A tyrosine in a loop marks one end of the site on this target, a MazG-like NTP pyrophosphohydrolase domain protein from Deinococcus. The rest is mostly a helix face mixing small, greasy and charged side chains, with another loop at the far end. The structures and rankings here all came from computation, and no affinity was measured.

Target: MTLKDLAQAIQQEFALHADPATRVLDITSEAGELAKAVLKSTQYGSRPFTVTDNFREELGDTLFALLVLCAETGVDPDEALEQVRQKLRIRLQQKQDLGSGQ

Starting minibinder: GDDDDDDDDDDDDDDSPAGRRRRQRKAAIIVLRFLRRNQLGYKRMVNNPVFSEETHAKARSLMKKEMRDMREIAAHVRVDDDDEEINSLLRVD

Here is the predicted structure of the unmutated complex.
């Protein structure tokens, strides 16, 4: 199952309809929830990060909101990710071609 | 090598209660600054006629919820009611 298929299934299952500005606000809030989850997991930075149930949940909410935005706007998430991957590969290759060998 | 007891490094390596409190405060401030940026973004959208009523309602809801979160985090690390560094982070223009 591609990310596109999953996003469409989620949108249909929950009958999700929001304009892009509203959905981006959801994504913004989920980034804030992730920051809180890291703060809680580390006891305010007093110990190393661990993956808690709260962190897993907030990460899932973030992925969910991103996929829904893709479905609502017609962006194919698999293609979008691949384009970024290819851009980064080219950038890495250009750095190597400038004599970055040993 | 002039290892006496512990080095006199600053709060990053200090395992004392005071060192832990300083690290906790640093971590909290980073997260508070992030959430404050979110608040400023919501504020720009909450009454802006370019956006829908759905967006306005969502921005208002998030502003309220996340300000409560910010106050809770601040309470964990605030020294006293006059802690201006923390208090300034809770003020959203």
């Amino acid at each position: 199952m591609t990310l596109k298929d999953l996003a469409q299934a989620i949108q249909q299952e929950f009958a999700l309809h929001a304009d892009p500005a509203t959905r981006v606000l959801d994504i913004t809030s989920e980034a804030g929830e992730l920051a809180k989850a890291v703060l809680k997991s580390t006891q305010y930075g007093s110990r190393p990060f661990t993956v808690t149930d709260n962190f897993r949940e907030e990460l899932g909410d973030t992925l969910f909101a991103l996929l829904v935005l893709c479905a609502e706007t017609g962006v194919d998430p698999d293609e979008a990710l691949e384009q970024v991957r290819q851009k980064l590969r080219i950038r890495l290759q250009q750095k190597q071609d400038l004599g970055s060998g040993q | 090598g002039d290892d006496d007891d512990d080095d006199d490094d600053d709060d990053d390596d200090d395992d004392s209660p005071a060192g832990r409190r300083r690290r906790q405060r640093k971590a909290a401030i980073i997260v508070l600054r992030f959430l404050r940026r979110n608040q400023l973004g919501y504020k720009r959208m909450v009454n802006n006629p370019v956006f829908s009523e759905e967006t306005h309602a969502k921005a208002r809801s998030l502003m309220k919820k996340e300000m409560r979160d910010m106050r809770e985090i601040a309470a964990h690390v605030r020294v006293d009611d006059d802690d201006e560094e923390i208090n300034s982070l809770l003020r959203v223009d």

The 93-residue binder laid two helices along the site, and both reached that tyrosine, the target's Tyr44.

E54I + T55N + L62W ranked lower than the starting design. The binder's Glu54 and Thr55 had met the target's Thr22, the latter through hydrogen bonds, while binder Leu62 rested on target Leu25 and Ser29. The mutant could not be placed reliably, so crowding by the tryptophan is only a guess.

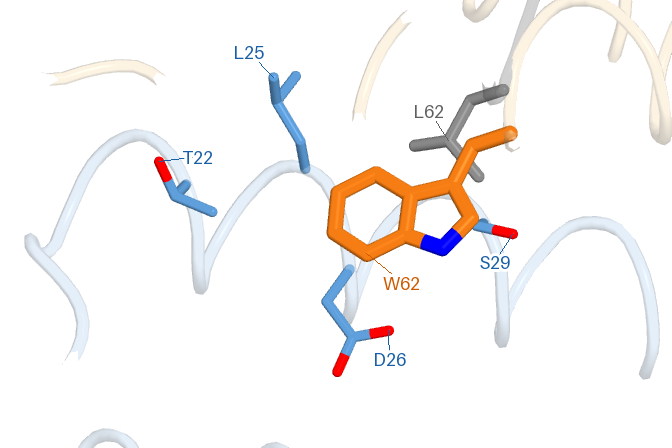
L62W near the target's Thr22, Leu25, Asp26 and Ser29, with the old side chain gray, the new one orange and target residues blue. In every panel, a dashed line is a polar contact in that particular model; the text goes by what most predictions agree on, which may be fewer bonds.

A27L + L35D + K65N also had lower predicted affinity, and its position on the target was uncertain. It enlarged an alanine lying against target Tyr44, put a charge where leucine had covered target Gly32, and removed the lysine paired with target Glu33. Any of these could have hurt.

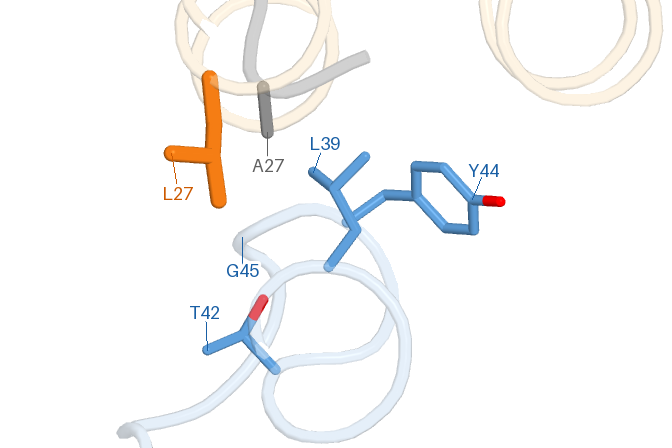
A27L beside the target's Leu39, Tyr44 and Gly45.

L62Q alone was predicted to be damaging. No dependable binding arrangement emerged, but the single change points to the leucine itself: its nonpolar side chain probably suited the target's Leu25 better than a polar amide did.

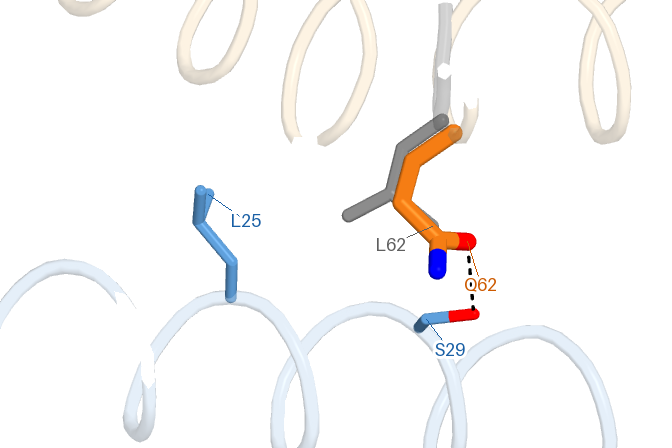
L62Q with the target's Leu25 and Ser29.

R23F + Q24M + V31I ranked below the start, again without a trustworthy placement. Binder Arg23 had only grazed the tyrosine loop, but Gln24 had hydrogen-bonded to the backbone of target Gln43, and Val31 had sat against target Ala35 and Leu39. Methionine cannot replace a glutamine's side-chain hydrogen bonds, which may have contributed.

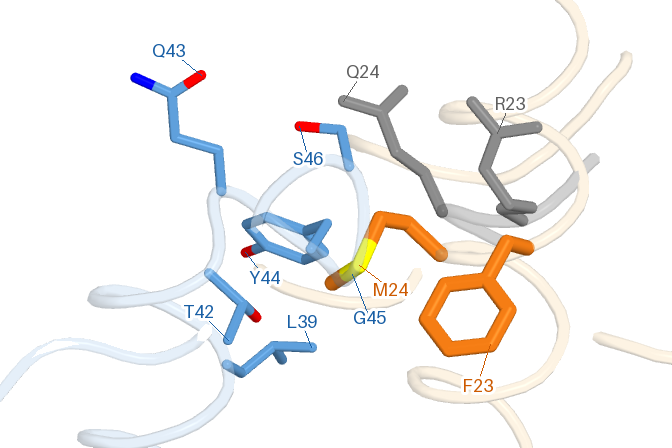
Q24M and R23F, laid onto the earlier design's pose, near the target's Gln43, Tyr44, Gly45 and Ser46.

Predicted affinity fell with D69E + I73Y + H76M too. The original residues had supplied, in order, a salt bridge to target Lys36, packing on Leu39 and a hydrogen bond to Tyr44. With the mutant's docking unresolved, the fault could not be located.

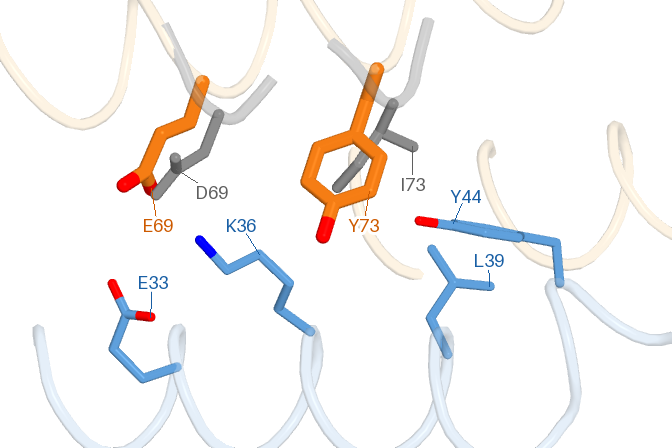
D69E and I73Y with the target's Glu33, Lys36, Leu39 and Tyr44.

D12A + I29L + H76R ranked higher and became the best design so far. Binder positions 12 and 29 had no lasting contact with the target before or after. Arg76 gave up the histidine's hydrogen bond but still lay against target Tyr44, and binder Val77 joined it there. Arginine's long, flat-tipped side chain suits an aromatic ring, although the gain belongs to the three changes together.

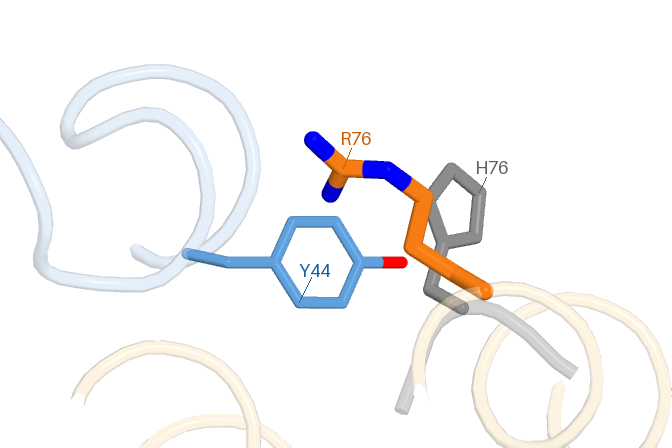
H76R next to the target's Tyr44.

A27E + M45V + R76G ranked far below that new best. Binder Val45 still reached target Leu25, but Glu27 brought a charge up against target Tyr44 and Gly45, and Gly76 lost touch with the tyrosine. Glycine also tends to loosen helices, so the packing around the ring may have suffered in several ways.

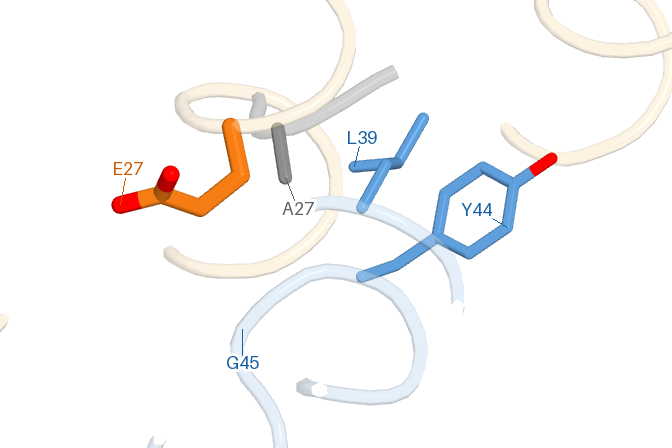
A27E near the target's Leu39, Tyr44 and Gly45.

A12D + P17D + R76H was predicted to be damaging. It reversed two of the adopted changes and replaced a proline, but only position 76 touched the target, and histidine there still met Tyr44. The result fits a preference for arginine without isolating it.

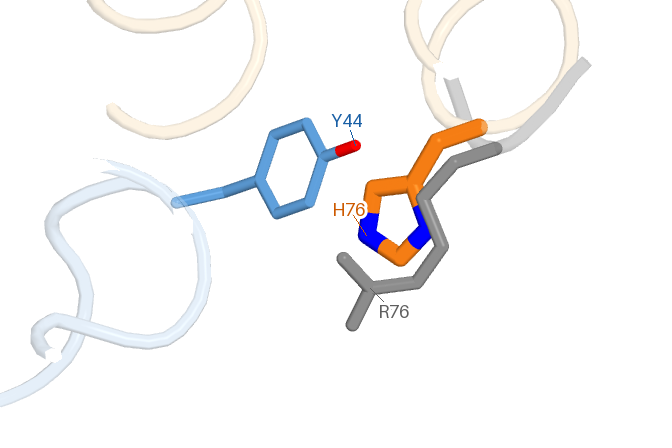
R76H beside the target's Tyr44.

R23I + N48D + E54Q raised predicted affinity, and all three changes were carried forward. The binder's Glu54 had sat near the target's Asp19, one negative charge beside another. Neutral Gln54 removed that pairing and hydrogen-bonded to the backbone of target His17 and Asp19. At the other end, binder Ile23 settled against target Gly45, which arginine had only brushed, while Ile73 slipped off Tyr44. Position 48 stayed clear of the target. Either end could explain the improvement.

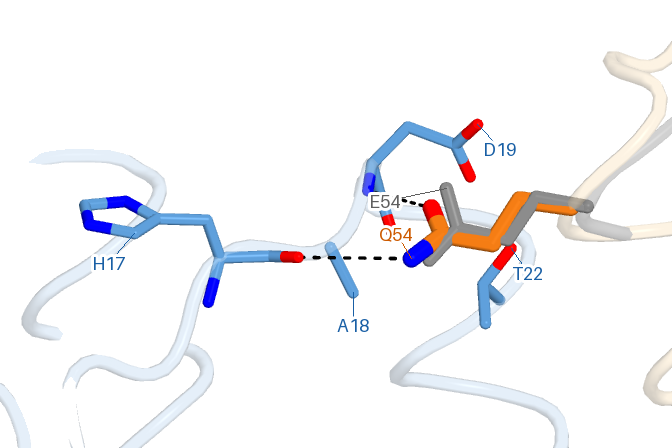
E54Q with the target's His17, Ala18, Asp19 and Thr22.

L35F + Y42F + V77I ranked level with the best design so far and was not kept. Binder Phe35 reached target Lys36 as well as Gly32, while neighbouring Phe34 lost target Ala35. Phe42 kept the tyrosine's contacts with target Leu25 and Thr28, and Ile77 stayed on Tyr44.

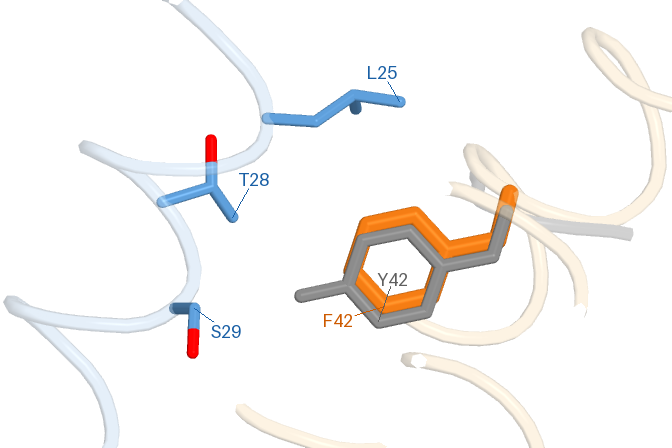
Y42F near the target's Leu25, Thr28 and Ser29.

T55A was predicted to be tolerated, with no gain to carry forward. Alanine dropped the threonine's side-chain hydrogen bonds to target Asp19 and Thr22, leaving a backbone bond to Thr22. The hydroxyl apparently added little, perhaps because water can satisfy the same partners.

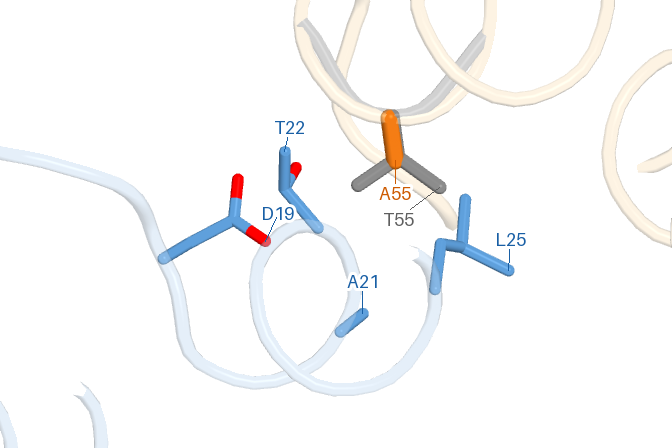
T55A with the target's Asp19, Ala21, Thr22 and Leu25.

I23N + A27L + F51Q ranked lower. All three new side chains made only glancing contact where their predecessors had packed against target Gly45, Tyr44 and Ala21, respectively. Binder Gln24 also lost its bond to the backbone of target Gln43, and new backbone bonds to target Thr28 and Ser29 evidently did not compensate. Leucine touched less than the smaller alanine had, suggesting that the helix had shifted.

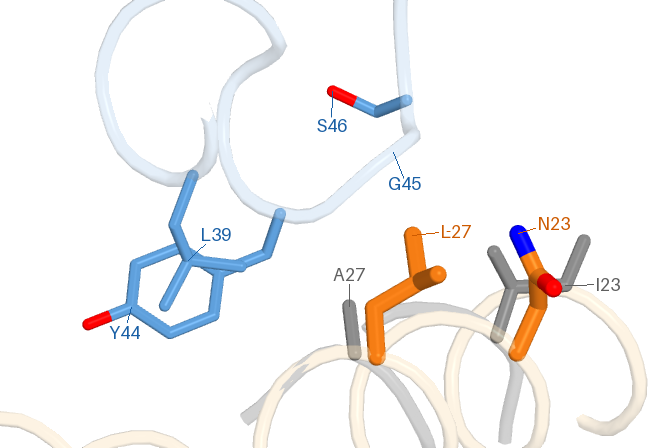
A27L and I23N near the target's Leu39, Tyr44, Gly45 and Ser46.

For L35Y + S52A + R76L, predicted affinity was lower. Binder Tyr35 added a hydrogen bond to the backbone of target Gly32, and Leu76 still lay on Tyr44. However, Ala52 lost the serine's bond to target Asp19, and binder Gln54 let go of Ala18 and the Asp19 backbone. A looser hold on that loop is one plausible cause.

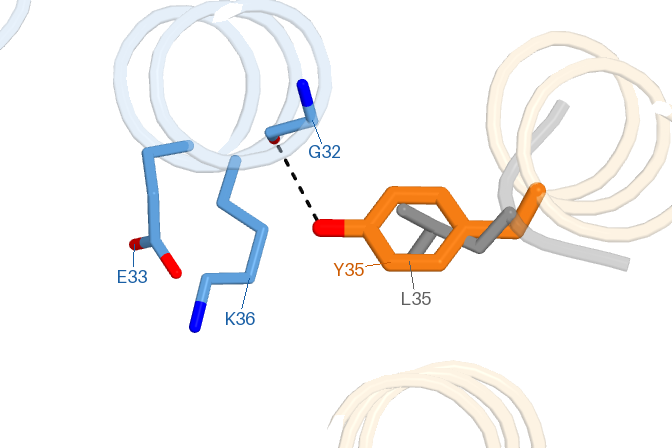
L35Y with the target's Gly32, Glu33 and Lys36.

L35F by itself was predicted to be advantageous and became the best design so far. Leucine had covered only target Gly32, whereas the ring extended to Lys36. Glycine leaves an open patch on a helix, and a flat ring can plausibly fill it while leaning on the lysine's hydrocarbon stem. Binder Ile73 regained target Tyr44, though Phe34 lost Ala35 and Asn38 lost Thr28. The earlier tie now suggests that Y42F, V77I or both had offset this benefit.

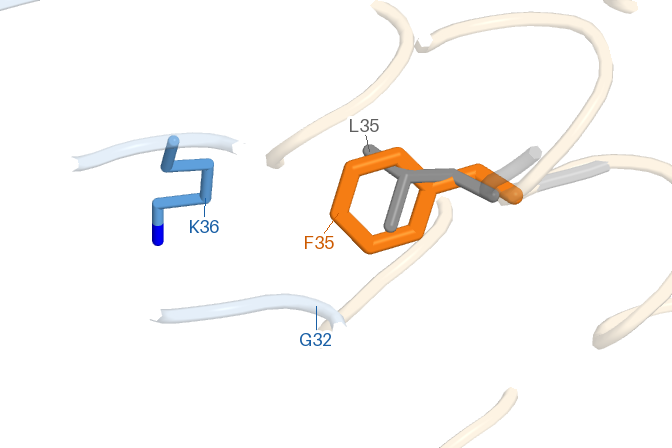
L35F beside the target's Gly32 and Lys36.

N87A left the ranking essentially unchanged and was not adopted. The position lay in the binder's third helix, where neither side chain engaged the target.

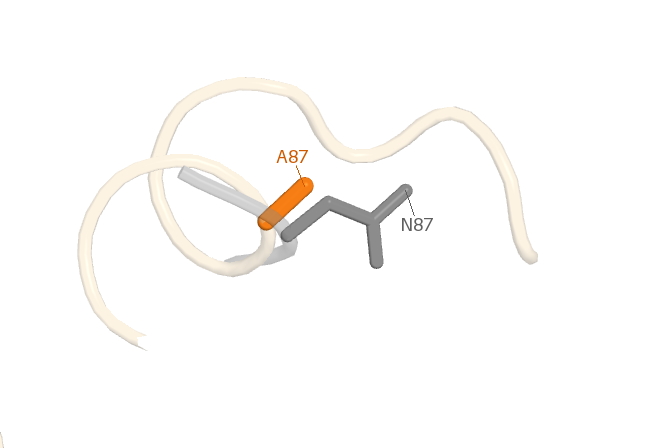
N87A, with no target residue close enough to draw.

T55A + M67Q + R76G ranked far lower. Ala55 again kept just its backbone bond to target Thr22, position 67 stayed off the interface, and binder Asn38 regained target Thr28. Gly76 once more abandoned Tyr44. Since T55A had been tolerated alone and both large drops included R76G, the glycine is the leading suspect, although losing Met67 could have disturbed the binder's own fold.

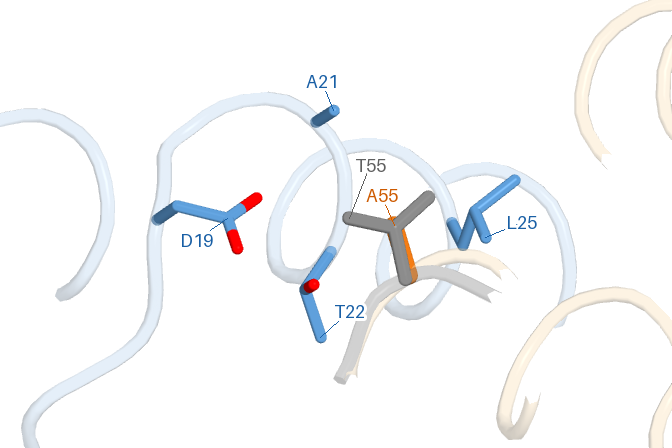
T55A near the target's Asp19, Ala21, Thr22 and Leu25.

The best design overall carried D12A + R23I + I29L + L35F + N48D + E54Q + H76R. It ranked far higher than the start, with a confidently predicted interface.

Final design: GDDDDDDDDDDADDDSPAGRRRIQRKAALIVLRFFRRNQLGYKRMVNDPVFSEQTHAKARSLMKKEMRDMREIAARVRVDDDDEEINSLLRVD

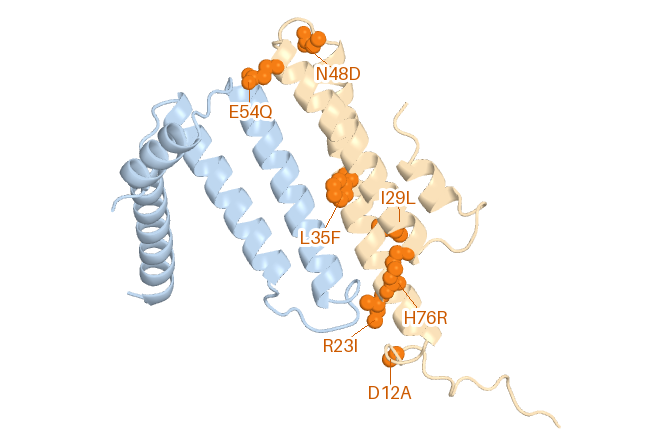
The final complex, with the target pale blue, the binder pale orange and side chains that differ from the start as orange spheres.

The predictions favor a binder that surrounds the target's Tyr44, using small alanines at 27 and 28, nonpolar side chains at 73 and 77, and arginine at 76, with Ile23 and Gln24 holding the adjoining loop. Along the target's helix, they favor phenylalanine at 35 over Gly32 and Lys36, and leucine at 62 against Leu25, the two preferences supported by single changes. Val31, Phe34, Tyr42 and Met45 completed that packing, flanked by salt bridges from binder Lys58, Lys65 and Asp69 to target Asp26, Glu33 and Lys36, though none was tested alone. Near the target's Asp19, the best design used neutral hydrogen-bonding residues, Ser52 and Gln54, while the hydroxyl at 55 appeared optional.

The predictions argue against glutamine at 62 and, on evidence from combined changes, against glycine at 76, larger or charged residues at 27, and an acid facing the target's Asp19.